Side-chain edits in a minibinder against a helix-turn-helix DNA-binding protein

The target was a helix-turn-helix DNA-binding protein with the sequence: MRKKELKRALREANLSIDALASSNTTLWEQREELARQNRELRDKLETKGPNRPNRPKLDKTEVAFIKDLVRAGVSRRDVARSFDVNPSTISRIVRGQYHR

The starting design was an 85-residue minibinder with the sequence: SDREERRQLDRLAEMMYQVINQYSSGRLRRLLNDQTAKAMNSSPREGEKIFRQLYSVLRNMDSGAAQKLARLYYLAAEAFRRLQQ

This is the structural model for those sequences.
């Protein structure tokens, strides 16, 4: 997807989130899915370059929490979403391969 | 009764959100809020599972806020368990 098209898609996703805020009882699930899609599109835009300096790294406390959450059985997808990282980052953390 | 258990769950969830938002921050705060909301919008079986997972993580933390939250999750998991009976 071209960079210009990605920026347009991000704008449209944000507008969709705003519109759904006025909707019925299923709004929470729709908002979470659109927020997930918005994060995914932002990740694609940022990864077009080799450098990602604007994405905050997980600190040592967060890494420890993630290990505990995964060991407790919390969904890796949910953990990744809440900490705003790719699921592959969760896998590296669990294997002890994440470098701060 | 189921209505009574549901009222207890709603009360416990309000206390959970107060503790989470007062004593946690950053991405852990987001996780705890999102997982608590997920449990409250799930079946009693799934809600019990989520709260027991959160209990197991927090019970090992060395802070008063974490211990209070762990106790709230434990009580809510038991309420969900009773709703299954």
């Amino acid at each position: 997807m071209r960079k210009k098209e990605l920026k347009r898609a991000l704008r449209e996703a944000n507008l969709s989130i705003d519109a759904l805020a006025s909707s019925n009882t299923t709004l929470w699930e729709q908002r979470e899915e659109l927020a997930r899609q918005n994060r995914e599109l932002r990740d694609k835009l940022e990864t077009k370059g080799p450098n990602r300096p604007n994405r905050p790294k997980l600190d040592k406390t967060e890494v420890a929490f993630i290990k505990d959450l995964v060991r407790a059985g919390v969904s890796r997808r949910d953990v990744a979403r809440s900490f705003d990282v790719n699921p592959s980052t969760i896998s590296r953390i669990v294997r002890g391969q994440y470098h701060r | 009764s189921d209505r009574e258990e549901r009222r207890q769950l709603d009360r416990l969830a309000e206390m959970m959100y107060q503790v989470i938002n007062q004593y946690s921050s950053g991405r852990l705060r987001r996780l705890l809020n999102d997982q608590t909301a997920k449990a409250m919008n799930s079946s009693p079986r799934e809600g019990e599972k989520i709260f027991r997972q959160l209990y197991s993580v927090l019970r090992n933390m060395d802070s008063g806020a974490a211990q209070k939250l762990a106790r709230l999750y434990y009580l809510a998991a038991e309420a969900f368990r009773r709703l299954q009976q």

All structures and binding effects described here were computed rather than measured, and remain predictions however plausible they seem.

Judged against the starting design, the first parent sequence, the G64Q variant's predicted hold on the target was neither firmer nor looser. Binder position 64, in helix 4, made no persistent contact with the target as either glycine or glutamine. The pose shifted, but the added polar side chain found no partner, and the edit was not kept.

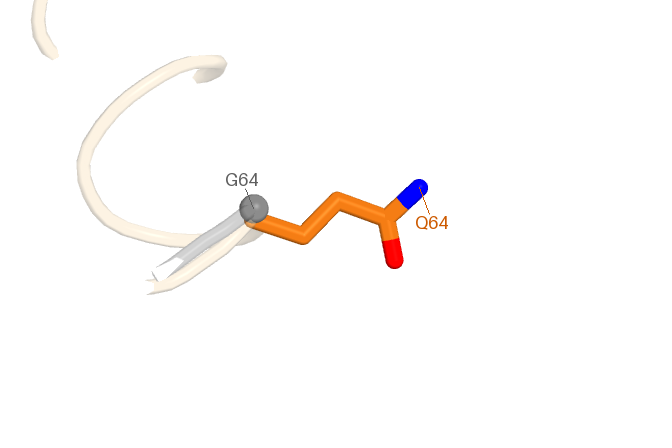
G64Q, with the old side chain in gray and the new in orange; target residues, blue in these close-ups, are here too distant to be drawn. In every panel, a dashed line is a polar contact in that particular model; the description keeps to bonds found in a majority of the models.

For L31Q, predicted binding deteriorated relative to the parent sequence. L31, in binder helix 2, had nestled among the target's L69, V79, S82 and F83, whereas the variant could not be placed on the target with confidence. A polar amide was probably a poor match for this largely hydrophobic patch, where it would lose contact with water and gain little in return. Leucine was retained.

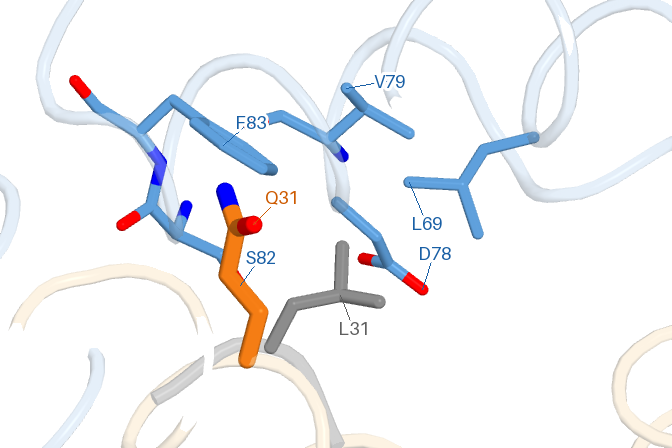
L31Q overlaid on the parent's pose, with target residues L69, D78, V79, S82 and F83.

Against the parent sequence, the R27L variant lost on computed affinity. R27, also in binder helix 2, had formed a salt bridge with the target's E62, hydrogen-bonded to the backbone of K57 and rested against F83. No reliable pose emerged with leucine. Its side chain could offer nonpolar surface but neither a charge nor a hydrogen-bond donor, which likely accounted for the loss.

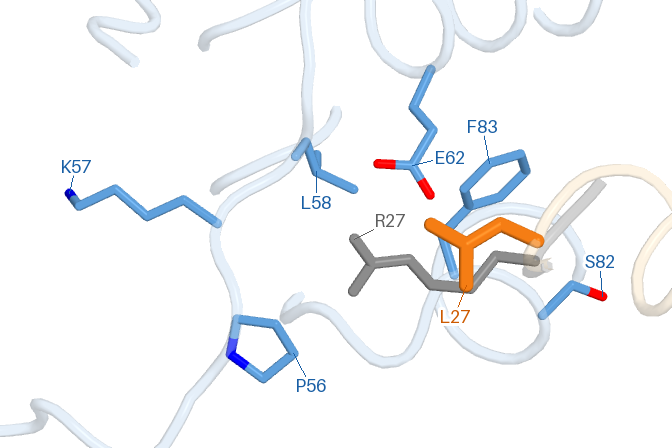
R27L overlaid on the parent's pose, with target residues including K57, E62 and F83.

Under R27V, the modelled affinity fell far below that of the parent sequence. Valine likewise could not reproduce the arginine's polar bonds to the target's E62 and K57, and the pose was again uncertain. Being shorter than leucine and less suited to a helix, it may also have reached F83 less well or unsettled helix 2. R27 stayed in place.

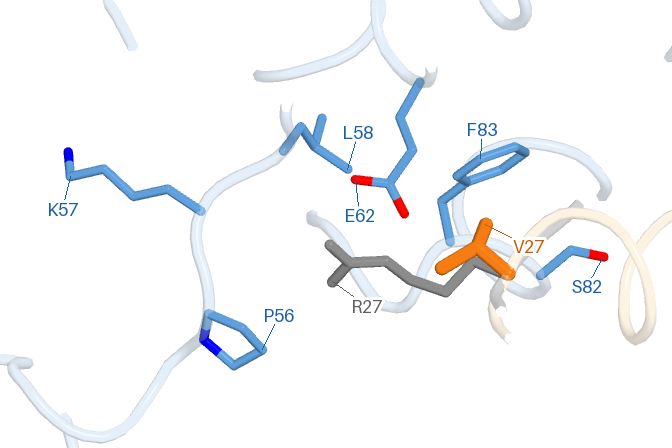
R27V overlaid on the parent's pose, with target residues including P56, K57, E62 and F83.

The S24F variant's predicted hold on the target was far firmer than that of the parent sequence. Position 24 lay in a binder loop, and neither serine nor phenylalanine touched the target consistently there. The pose shifted, but the contacts did not explain the gain. S24F was carried forward as the new parent sequence.

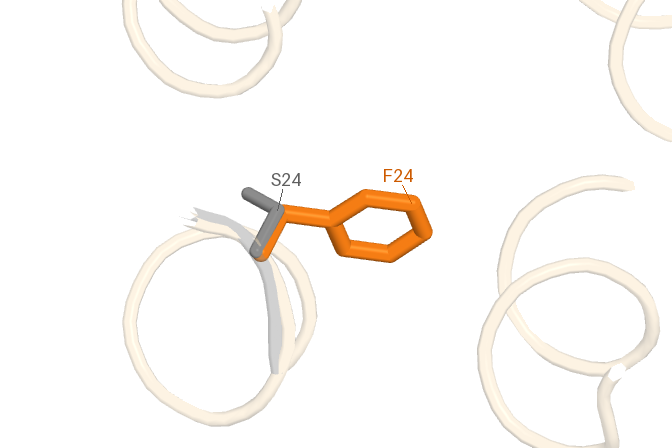
S24F in the variant's pose, with no target residue near enough to be drawn.

With Q35Y, predicted binding deteriorated sharply relative to the new parent sequence. Q35, in binder helix 2, had hydrogen-bonded to the target's D78. The tyrosine instead lay against the target's F65 and D68 and hydrogen-bonded to D68, with the binder in a different pose. The bulky ring may not have fitted the original arrangement, and its new contacts apparently did not make up for leaving it. The edit was dropped.

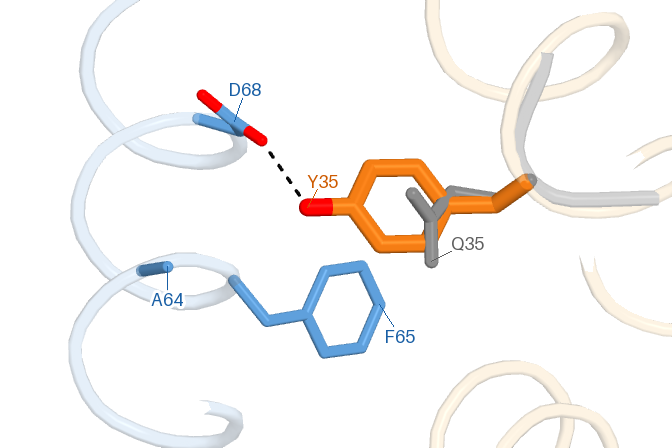
Q35Y in the variant's pose, with target residues A64, F65 and D68.

The S42T variant tied with the parent sequence on computed affinity. This binder loop position had no lasting contact with the target before or after the edit, so an extra methyl group presumably had little to act on. Serine was retained.

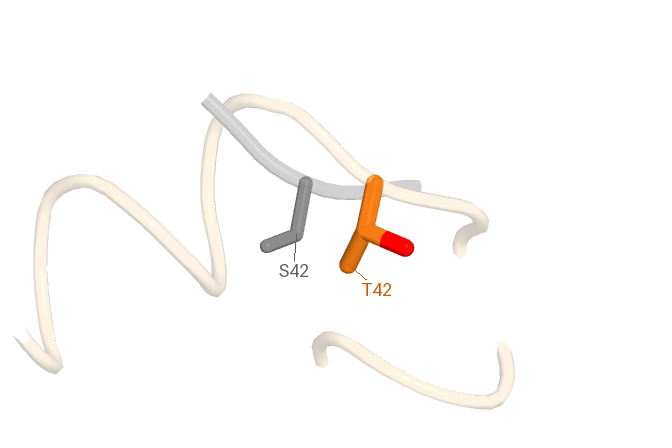
S42T, with no target residue close enough to appear.

Under N21Y, the modelled affinity hardly moved. N21, in binder helix 1, had only grazed the target's R31, whereas the tyrosine packed against it. As the pose shifted, the binder's M15 also met the target's A21, and the binder's D34 gained a hydrogen bond to the target's S82. These added contacts brought no clear advantage, and the parent sequence stood.

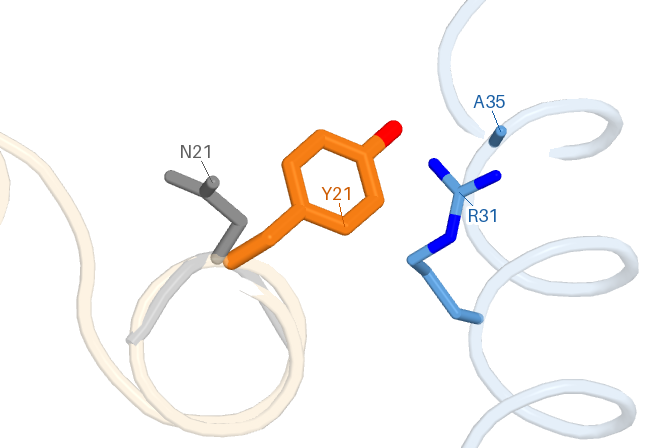
N21Y in the variant's pose, with target residues R31 and A35.

Judged against the parent sequence, the M15K variant's predicted hold was firmer. M15, in binder helix 1, had leaned on the target's I17, while the lysine had no regular partner in the shifted pose. Losing a contact did not explain the improvement, although lysine may have been better suited to a position left facing water. M15K joined S24F in the parent sequence.

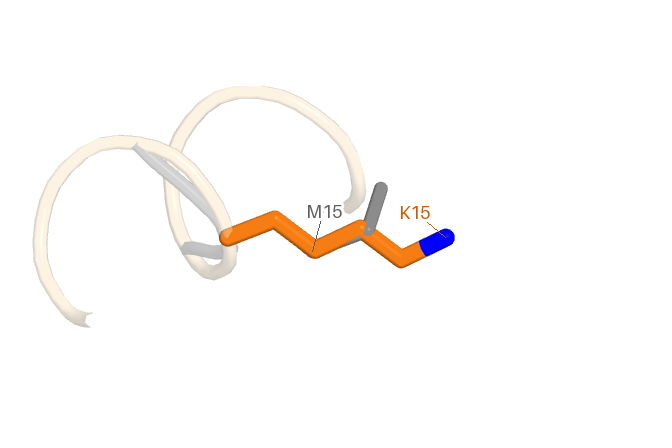
M15K in the variant's pose, with no target residue within drawing range.

For K38M, predicted binding deteriorated greatly relative to the parent sequence. K38, in binder helix 2, had formed a salt bridge with the target's D78; methionine only brushed that residue, and the pose shifted. Because methionine is also long and flexible, the result pointed to the positive charge as the feature that mattered. Lysine was retained.

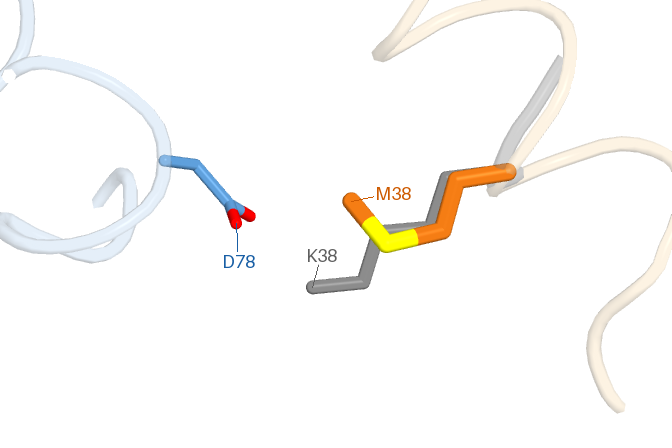
K38M in the variant's pose, with target residue D78.

Against the parent sequence, the L28K variant won on computed affinity. L28, in binder helix 2, had contacted the target's F65. Lysine preserved that contact, extended along the target's T61 and E62, and hydrogen-bonded to T61. Its hydrocarbon stem and charged tip plausibly suited this border between aromatic and polar surface.

The pose also shifted, bringing the binder's L32 against the target's F65 and giving the binder's D34 a hydrogen bond to the target's S82. The binder's R30 exchanged its hydrogen bond to the S82 backbone for packing against that residue. These adjustments may have contributed, and the parent sequence became M15K/S24F/L28K.

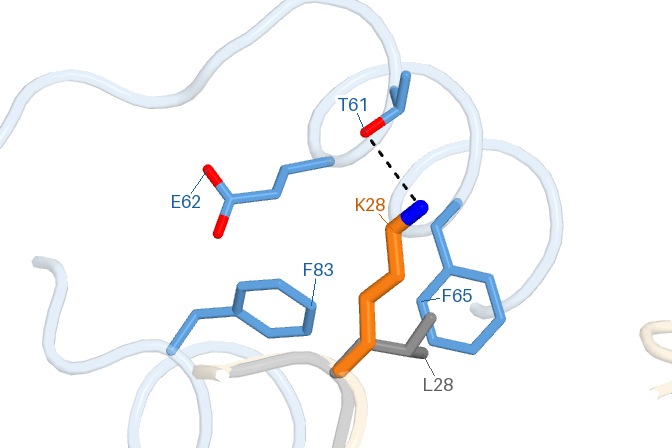
L28K in the variant's pose, with target residues T61, E62, F65 and F83.

Under S56L, the modelled affinity stayed about level with that of the parent sequence. Serine and leucine at this position in binder helix 3 each made only glancing contact with the target's A72, despite a shift in pose. The larger hydrophobic side chain apparently found little to bury itself against, and it was not adopted.

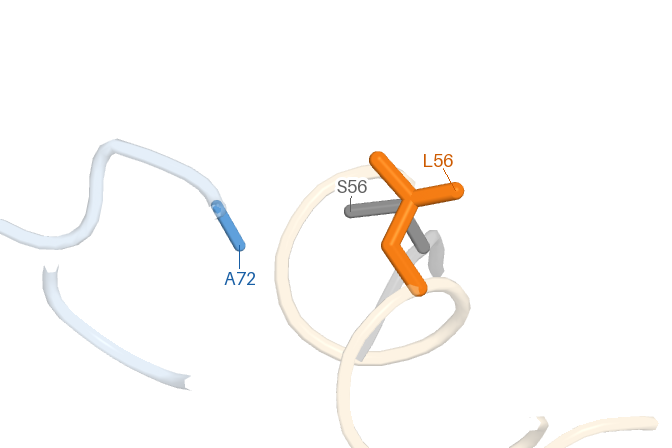
S56L beside target residue A72.

The L31K variant's predicted hold on the target was far looser than that of the parent sequence. The binder's L31 had by then been seated against the target's F65, L69, S82 and F83, and lysine yielded no dependable pose. Unlike position 28, this site probably required the charged tip to be buried among nonpolar groups. Together with L31Q, the result suggested a need for a hydrophobic side chain, and leucine remained.

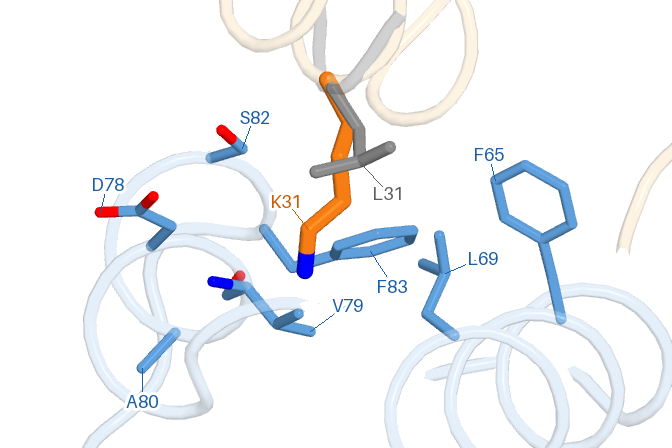
L31K overlaid on the parent's pose, with target residues including F65, L69, V79, S82 and F83.

With E14L, predicted binding persisted essentially unchanged. E14, in binder helix 1, had skimmed the target's L27, and the leucine skimmed both L20 and L27. Those contacts were probably too slight for the closer hydrophobic match to count, and the parent sequence was kept.

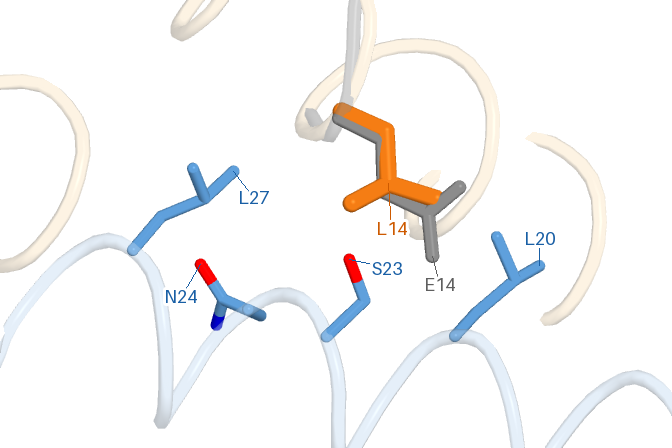
E14L in the variant's pose, with target residues L20, S23, N24 and L27.

The Q8K variant tied with the parent sequence on computed affinity. Neither residue at this position in binder helix 1 engaged the target steadily. In the shifted pose, the binder's R29 approached the similarly charged R31 of the target, and the binder's R27 lost a hydrogen bond to the backbone of the target's P56. These changes carried no evident net cost, but the edit was not carried forward.

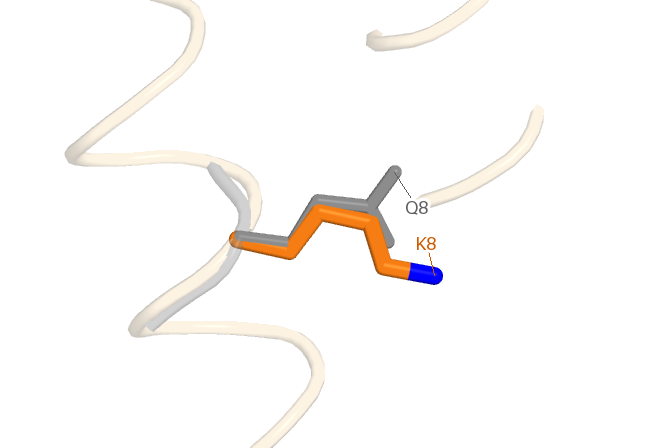
Q8K in the variant's pose, with no target residue near enough to be shown.

Under Y17N, the modelled affinity did not move appreciably. Y17, in binder helix 1, had lacked a stable contact, whereas asparagine lay against the target's W28 and hydrogen-bonded to its R31 in a shifted pose. As with N21Y, new contacts with this part of the target seemed to add little, and the parent sequence was unchanged.

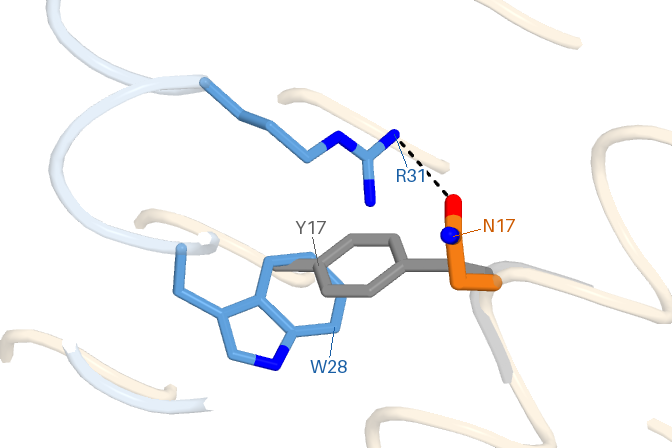
Y17N in the variant's pose, with target residues W28 and R31.

Judged against the parent sequence, the R30K variant's predicted hold was neither firmer nor looser. Both residues at this position in binder helix 2 rested on the target's S82, although the pose shifted. One long, positively charged side chain appeared to serve as well as the other, and arginine was retained.

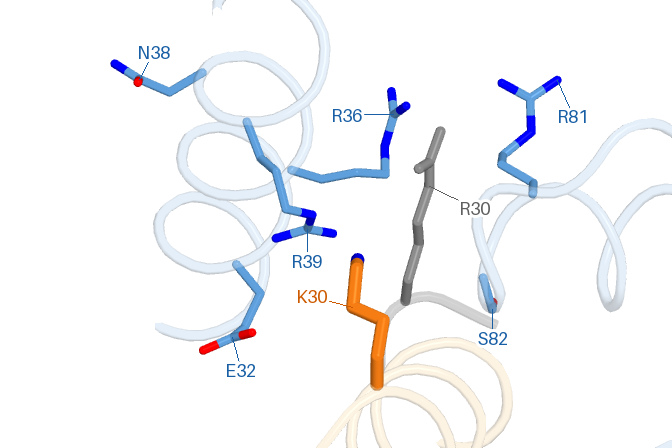
R30K with target residues including E32, R39, R81 and S82.

The best design overall was M15K/S24F/L28K, which was predicted to bind far better than the starting design and had a confidently modelled interface. Its sequence was: SDREERRQLDRLAEKMYQVINQYFSGRKRRLLNDQTAKAMNSSPREGEKIFRQLYSVLRNMDSGAAQKLARLYYLAAEAFRRLQQ

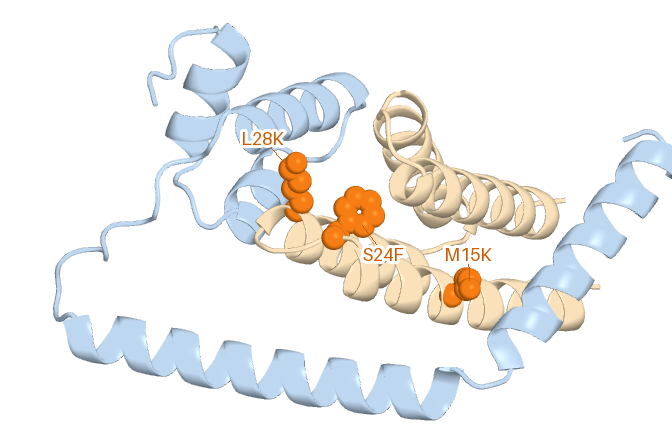
The whole final complex, with the target in pale blue, the binder in pale orange and the side chains from M15K/S24F/L28K as orange spheres.

Taken together, the predictions favored a binder whose helix 2 covered the target's hydrophobic F65, L69 and F83 and supplied polar partners around them. At the center, they favored a nonpolar side chain, leucine, at binder position 31. On one side, they favored R27 for the target's E62 and the backbone of P56 and K57, and K28 for reaching across the target's F65 to T61 and E62. On the other, they favored the binder's hydrogen-bonding Q35 and positively charged K38, both directed at the target's D78.

The binder's L32, V57 and M61 added nonpolar contact with the target's F65, D34 bonded to the target's S82, and Q53 lay along the target's A72 to V74, although none of these binder positions was varied. Position 30 accepted either arginine or lysine. The binder's F24 and K15 were also favored, for reasons that direct contacts did not reveal, while extra contacts from positions 14, 17 and 21 made little difference. The predictions argued against a polar or charged residue at binder position 31, a nonpolar replacement for the charge at 27 or 38, and a bulky aromatic such as tyrosine at 35.